The binder covered a patch of the Mycobacterium marinum DUF6197 family protein where helices, strands and loops met. The patch was rich in aromatic and other nonpolar side chains, with a few charged ones among them.

The target sequence, possibly a single domain, was: MSENTAADVLQALSLAREFLGRQPELPKGEAFKWINHWPCLCIVAAITAVSPTSRIRDGALDATRRALPRRFSRIEDYNDQATISEARELLQRAKDHALAVRVA

The starting binder, a nanobody, was: QVQLVESGGGSVQAGGSLRLSCAASGYTFSNYFVGWFRQAPGKEREGVAALNARFGITYYADSVKGRFTVSLDNAKNTVYLQMNSLKPEDTALYYCAAEKPRDDGTRPYGEVGYWGQGTQVTVSA

The predicted pose of the binder on its target:
Amino acid sequence: MSENTAADVLQALSLAREFLGRQPELPKGEAFKWINHWPCLCIVAAITAVSPTSRIRDGALDATRRALPRRFSRIEDYNDQATISEARELLQRAKDHALAVRVA
Amino acid sequence: QVQLVESGGGSVQAGGSLRLSCAASGYTFSNYFVGWFRQAPGKEREGVAALNARFGITYYADSVKGRFTVSLDNAKNTVYLQMNSLKPEDTALYYCAAEKPRDDGTRPYGEVGYWGQGTQVTVSA
């Protein structure tokens, strides 16, 4: 991953983390749902929405997938059991993973 | 002190178009969520379309996707809902609603806290 691409992935993860922090809860089993009049996105949809290109989106999703607890292989499965707080912690760990990869 | 004023409602035949406007005073839409909601008689108020101006993200209910478009004109501080291919089922009172900012140090989830008075849309067969 190039240094410019890595920085863009970190930015996308930061924006997704900010975005999710403003919604009341994560939709379960679906990408989008109105909850308390707020249009809520799941983790994957939030990353997609804030990513300017598919390359940045895929990098951010890959970093997020690597940050999952070992019992989960898919972000979607984690999402359906997670709180907003837990999703934000996941995205912070994903940023840490993306930073570590840049050293190579 | 915050006022949201909807306009552009009216009567139209099925298949027609209308454009709703929401002008704000005491409030600037940039960096906030703003949405269009509707309520038909005997039904609960439902989300129609929304814009998160901070991120430039738009949202649409499945029933209006591909027919309605939400947009923001920052210079006029006005949000629009372009409604095309209108159906009788779209008949409702349409409300503009906006995020009430919160800043309490823990930054809880956003809240829709400002509502307009509504503009009536009637679509005849």
């Amino acid at each position: 991953m190039s240094e410019n691409t890595a920085a863009d992935v970190l930015q996308a993860l930061s924006l997704a983390r900010e975005f999710l922090g403003r919604q009341p809860e994560l939709p379960k089993g679906e990408a989008f749902k109105w909850i308390n009049h707020w249009p809520c996105l799941c983790i994957v949809a939030a990353i997609t929405a804030v990513s300017p290109t598919s390359r940045i989106r895929d990098g951010a999703l890959d970093a997020t997938r690597r940050a999952l607890p070992r019992r989960f292989s898919r972000i979607e499965d984690y999402n359906d059991q997670a709180t907003i707080s837990e999703a934000r912690e996941l995205l912070q760990r994903a940023k840490d993973h993306a930073l570590a990869v840049r050293v190579a | 002190q915050v006022q949201l004023v909807e306009s552009g409602g009216g009567s139209v035949q099925a298949g027609g178009s209308l454009r709703l406007s929401c002008a704000a005073s005491g409030y600037t839409f940039s960096n906030y969520f703003v949405g269009w909601f509707r309520q038909a008689p005997g039904k609960e108020r439902e989300g129609v379309a929304a814009l998160n101006a901070r991120f430039g993200i738009t949202y649409y209910a499945d029933s209006v996707k591909g027919r309605f478009t939400v947009s923001l004109d920052n210079a006029k501080n006005t949000v629009y809902l372009q409604m095309n291919s209108l159906k009788p089922e779209d008949t409702a009172l349409y409300y503009c609603a906006a995020e009430k900012p919160r800043d309490d140090g823990t930054r809880p989830y956003g809240e829709v806290g400002y509502w307009g008075q509504g503009t009536q849309v009637t679509v005849s067969a």

Residues are numbered sequentially along each chain, not by an antibody scheme. Every structure and every verdict on binding was computed, and none was measured. Each trial mutated the best design so far, called the baseline.

Trial 1 combined Y32I in CDR1, N52L in CDR2 and E99D in CDR3. Y32 had no steady contact, N52 grazed target F19, and E99 formed a salt bridge with target R22 while resting on W38. For this combination, predicted binding was lower. L52 packed on target F19 and D99 kept its contacts, but binder Y59 lost target F19 and P39, which may have outweighed the gain.

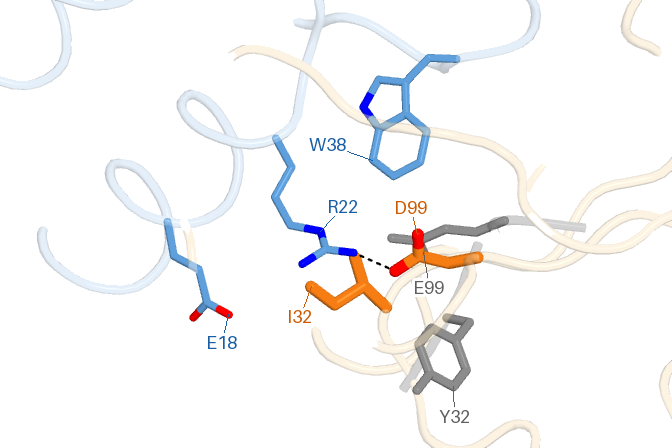
E99D and Y32I near target E18, R22 and W38, with old side chains gray, new ones orange and target residues blue. In every panel, a dashed line is a polar contact in that particular model; some don't hold up in repeat predictions, and the text doesn't count them.

Trial 2 made Y59V in CDR2 and Y109H in CDR3. Y59 had lain against target F19, F32, P39 and L41, and Y109 against target Q23 and P24. When assessed, the binder was predicted to outperform the baseline, and both mutations were carried forward. V59 packed on target F32, W34 and P39, while H109 only brushed R22. The compact valine may have fitted better among the rings, although neither mutation was tried alone.

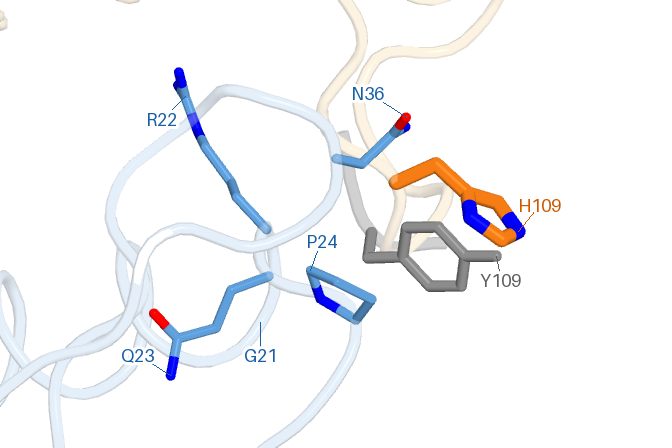
Y109H near target G21, R22, Q23, P24 and N36.

Trial 3 introduced F33R and V34W in CDR1, along with G110D in CDR3. F33 had packed on target F19, W38 and P39; V34 had skimmed target W38, and G110 both N36 and W38. According to the prediction, the binder became worse at holding the target. R33 retained only target W38, and the other new residues made little contact. A charged side chain probably suited this nonpolar spot poorly.

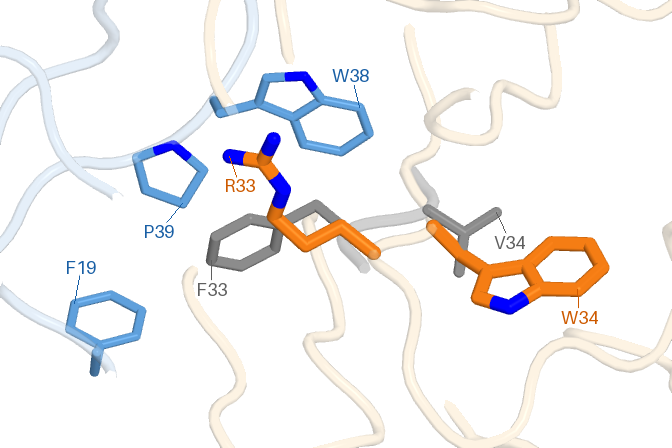
F33R and V34W near target F19, W38 and P39.

Trial 4 brought together F55Y in CDR2 with E99F and R102Y in CDR3. F55 had nestled against target L15, E18, F19, R22 and V50, E99 had touched target W38, and R102 had no steady partner. The mutant's predicted binding was greatly diminished. No reliable pose emerged, so any cause was conjecture, but the snug site around binder position 55 may not have accommodated a hydroxyl.

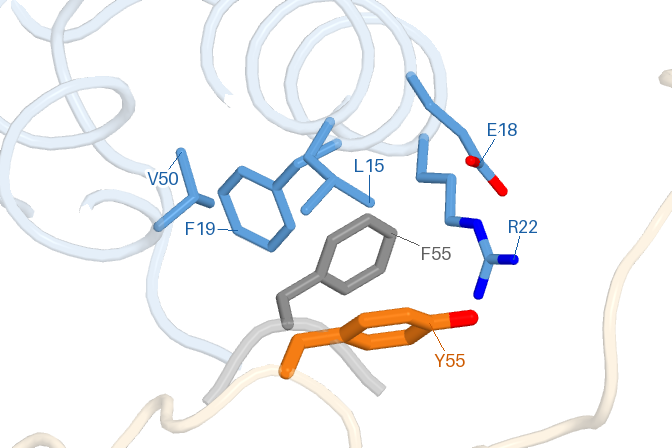
F55Y, laid onto the baseline pose, near target L15, E18, F19, R22 and V50.

Trial 5 made F33I, R54Q and G110D. F33 and G110 sat as in trial 3, while R54 in CDR2 formed a salt bridge with target E18 but lay near the like charge of R22. For these mutations, computed binding was far lower. The binder could not be placed with confidence, leaving no contacts to explain the drop.

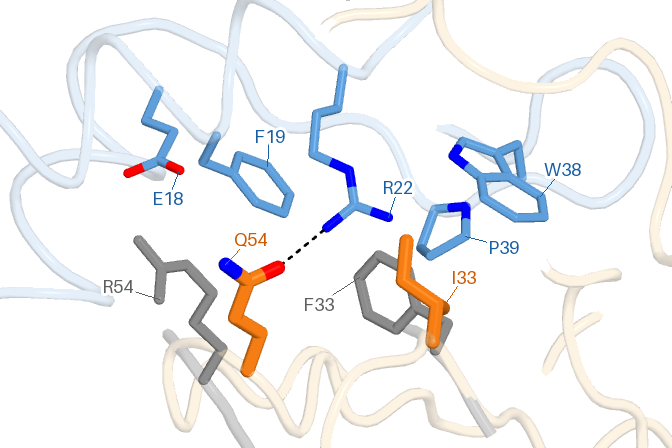
F33I and R54Q near target E18, F19, R22, W38 and P39.

Trial 6 paired F55S with E99T, replacing the ring beside target L15 and F19 and the glutamate on target W38. The binder was predicted to underperform the baseline by a wide margin. Its pose was again uncertain. Serine, small and polar, presumably could not cover the surface that phenylalanine had.

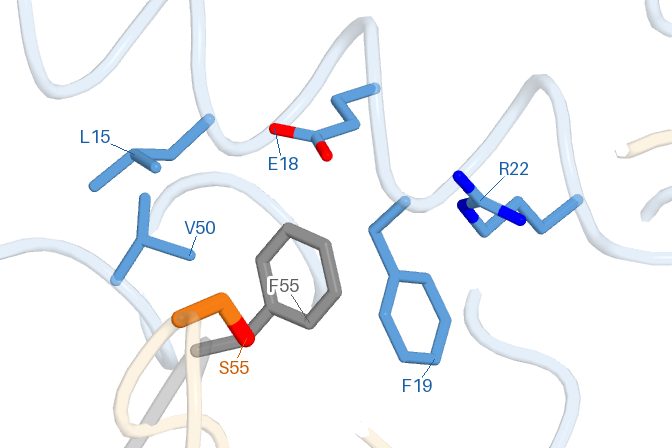
F55S near target L15, E18, F19, R22 and V50.

Trial 7 combined F33H, A50P and E99D. All the old residues had touched target W38; F33 also met target F19 and P39, and A50, in CDR2, met target W34 and P39. The prediction made this binder much worse at holding the target, and gave no dependable pose. Proline, which lacks a backbone hydrogen-bond donor, may have disturbed the binder's strand.

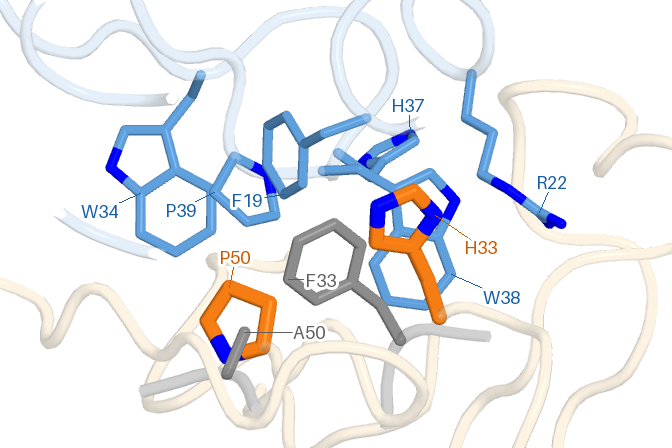
A50P and F33H near target F19, R22, W34, H37, W38 and P39.

Trial 8 introduced F33Y, G35P and G110L, changing the ring on target F19, W38 and P39 and the glycines that grazed target W38. Modelled binding was sharply diminished in this mutant. No trustworthy pose was found. Glycine permits backbone angles that proline and leucine resist, so strain was one possibility.

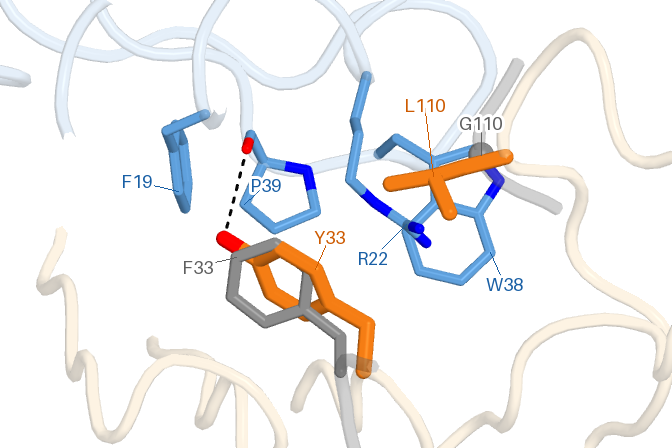
F33Y and G110L near target F19, R22, W38 and P39.

Trial 9 made V59E and G110Y. V59 had packed on target F32, W34 and P39, whereas G110 had scarcely reached the target. For this pair, predicted binding was lower. Y110 spread over target R22, Q23, P24 and W38, but E59 gave up W34 and P39, lying on F32 and L41. Placing a carboxylate among nonpolar groups probably carried a cost.

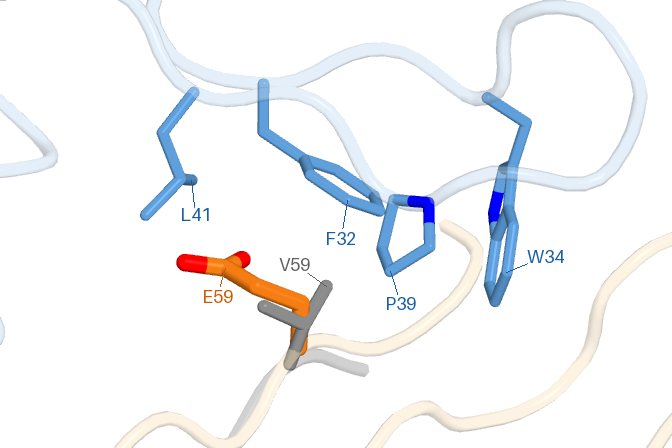
V59E near target F32, W34, P39 and L41.

Trial 10 combined F33L, I57T and E111D. F33 had covered target F19, W38 and P39, I57 in CDR2 had packed on target F19, L41 and A49, and E111 in CDR3 had brushed target N36 and W38. Once assessed, the binder was expected to fall far short of the baseline. The pose shifted, and both L33 and T57 lost target F19. T57 hydrogen-bonded to the backbone of target A49, apparently a poor exchange for nonpolar packing.

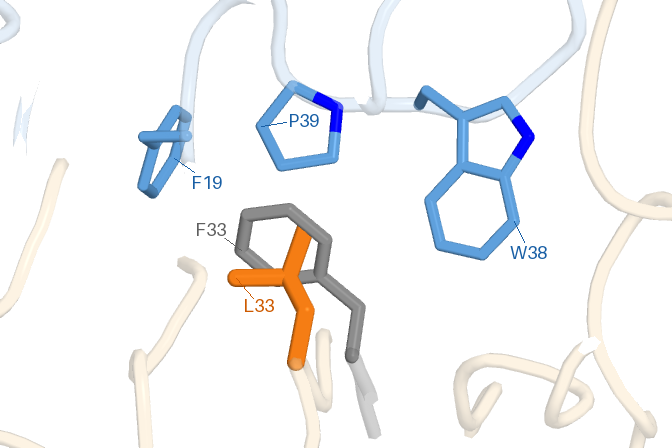
F33L near target F19, W38 and P39.

Trial 11 made the reversion V59Y, with P108G and V112L in CDR3. V59 had contacted target F32, W34 and P39, P108 had skimmed target G21 through P24, and V112 had rested on target H37 and W38. According to the prediction, the binder held the target less well. Y59 traded target W34 for L41, while L112 kept its partners. The result was consistent with a preference for valine at 59, though G108 may also have loosened the loop.

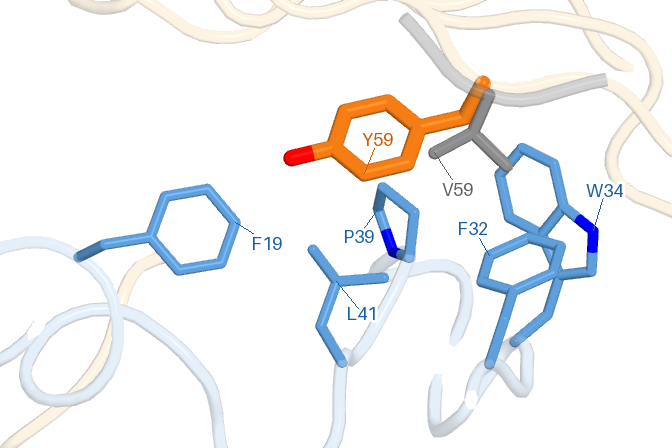
V59Y near target F19, F32, W34, P39 and L41.

Trial 12 introduced G35M, R102Q and E111I. G35 and E111 had lightly touched target W38, and R102 had no steady contact. The mutant's predicted binding was roughly preserved, and the baseline stayed. M35 packed on target W38 and P39, but binder F37 and A50 lost hold of that tryptophan, so gains and losses may have cancelled.

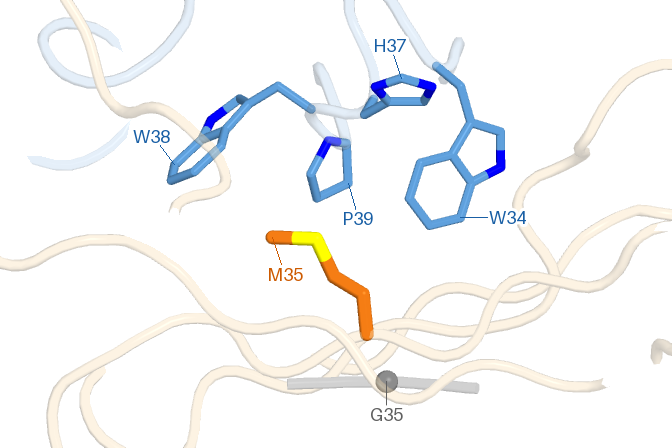
G35M near target W34, H37, W38 and P39.

Trial 13 made Y32N, N52F and R54N. Y32 had grazed target R22, N52 now had no steady partner, and R54 paired with target E18 close to R22. For these mutations, computed binding was higher, and all were kept. F52 packed on target F19, W38 and P39, N54 gave up the salt bridge, and binder E99 regained its own with target R22. The new aromatic packing and relief of charge repulsion could both have helped.

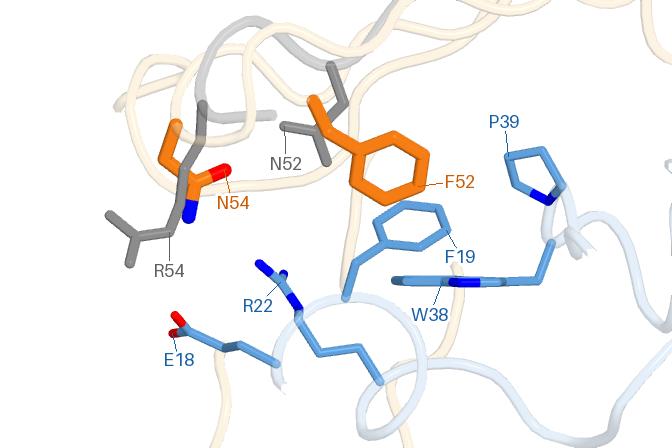
N52F and R54N near target E18, F19, R22, W38 and P39.

Trial 14 combined F55L, I57F and V112A. F55 had lain on target L15, E18, F19 and R22, I57 on target F19, A49 and V50, and V112 on target H37. The binder was predicted to perform far below the baseline. L55 kept only target L15 and F19, F57 exchanged V50 for L41, and A112 hardly reached H37. Side-chain shape seemed to matter, since every replacement was still nonpolar.

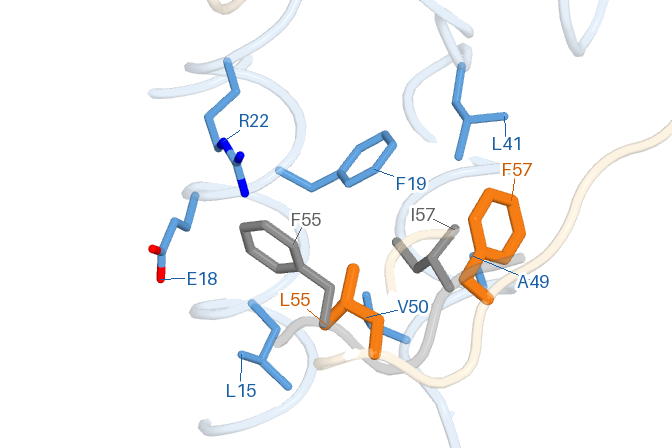
F55L and I57F near target L15, E18, F19, R22, L41, A49 and V50.

Trial 15 introduced F33A, A50M and, in CDR3, K100F. F33 now touched target W38 and P39, A50 touched target W34 and P39, and K100 had no steady contact. The prediction made the binder better at holding the target, and it became the baseline. A33 retained target W38, M50 kept the same partners, and F100 found none. The contacts explained little, but with binder F52 covering the same patch, the ring at 33 may have become dispensable, leaving room for methionine.

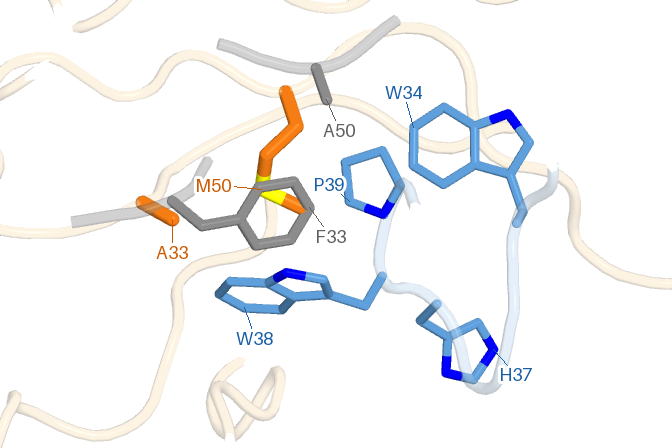
A50M and F33A near target W34, H37, W38 and P39.

Trial 16 made F52Y, G110D and V112G. F52 had packed on target F19, W38 and P39, G110 had shared a backbone hydrogen bond with target R22, and V112 had rested on target H37. The mutant's predicted binding was greatly diminished. Y52 lost target W38, D110 bonded to W38 instead of R22, and G112 lost H37. Any of these changes could have contributed.

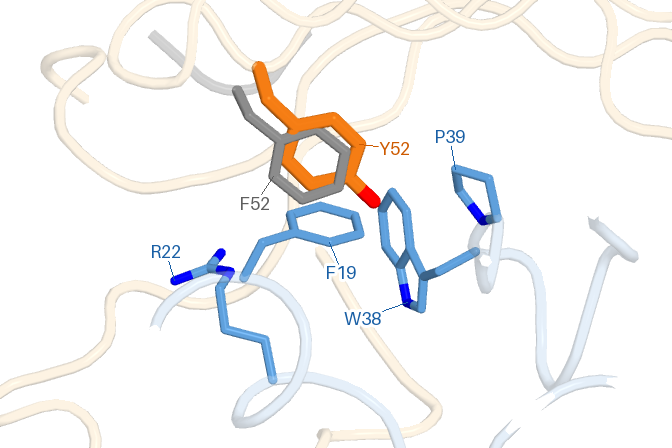
F52Y near target F19, R22, W38 and P39.

The best design came from trial 15 and carried Y32N, F33A, A50M, N52F, R54N, Y59V, K100F and Y109H. Its interface was modelled with confidence, and its predicted binding was far better than that of the starting nanobody.

Its sequence was: QVQLVESGGGSVQAGGSLRLSCAASGYTFSNNAVGWFRQAPGKEREGVAMLFANFGITVYADSVKGRFTVSLDNAKNTVYLQMNSLKPEDTALYYCAAEFPRDDGTRPHGEVGYWGQGTQVTVSA

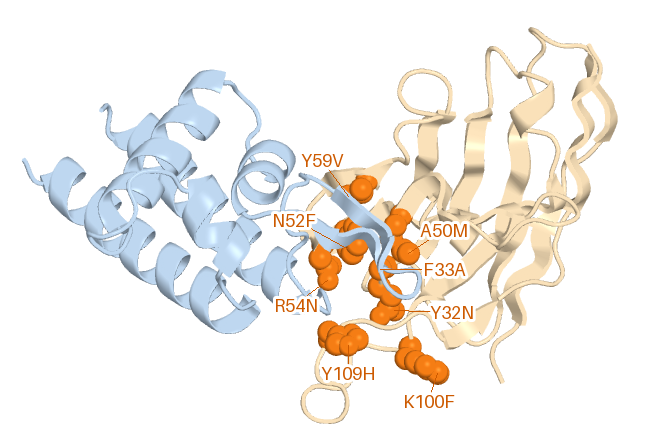
The final complex, with the target pale blue, the binder pale orange and side chains that differ from the start as orange spheres.

The predictions favored a closely fitted nonpolar CDR2: phenylalanine at 52 against target F19, W38 and P39, phenylalanine at 55 against target L15, E18 and F19, isoleucine at 57 beside target A49 and V50, and a compact valine at 59 beside target F32. Methionine at 50 and alanine at 33 were favored together once binder F52 was present. Binder F37, V112 and W115 covered target H37, while binder E99 and the backbone of G110 engaged target R22.

Because mutations always came in groups, the warnings were tentative. The predictions went against every design that replaced binder F55, I57, E99, G110 or V112, put a charge at 33 or 59, or put proline at 35 or 50. Overall, they favored close packing on the target's aromatic patch, even in a design that surrendered the salt bridge to target E18.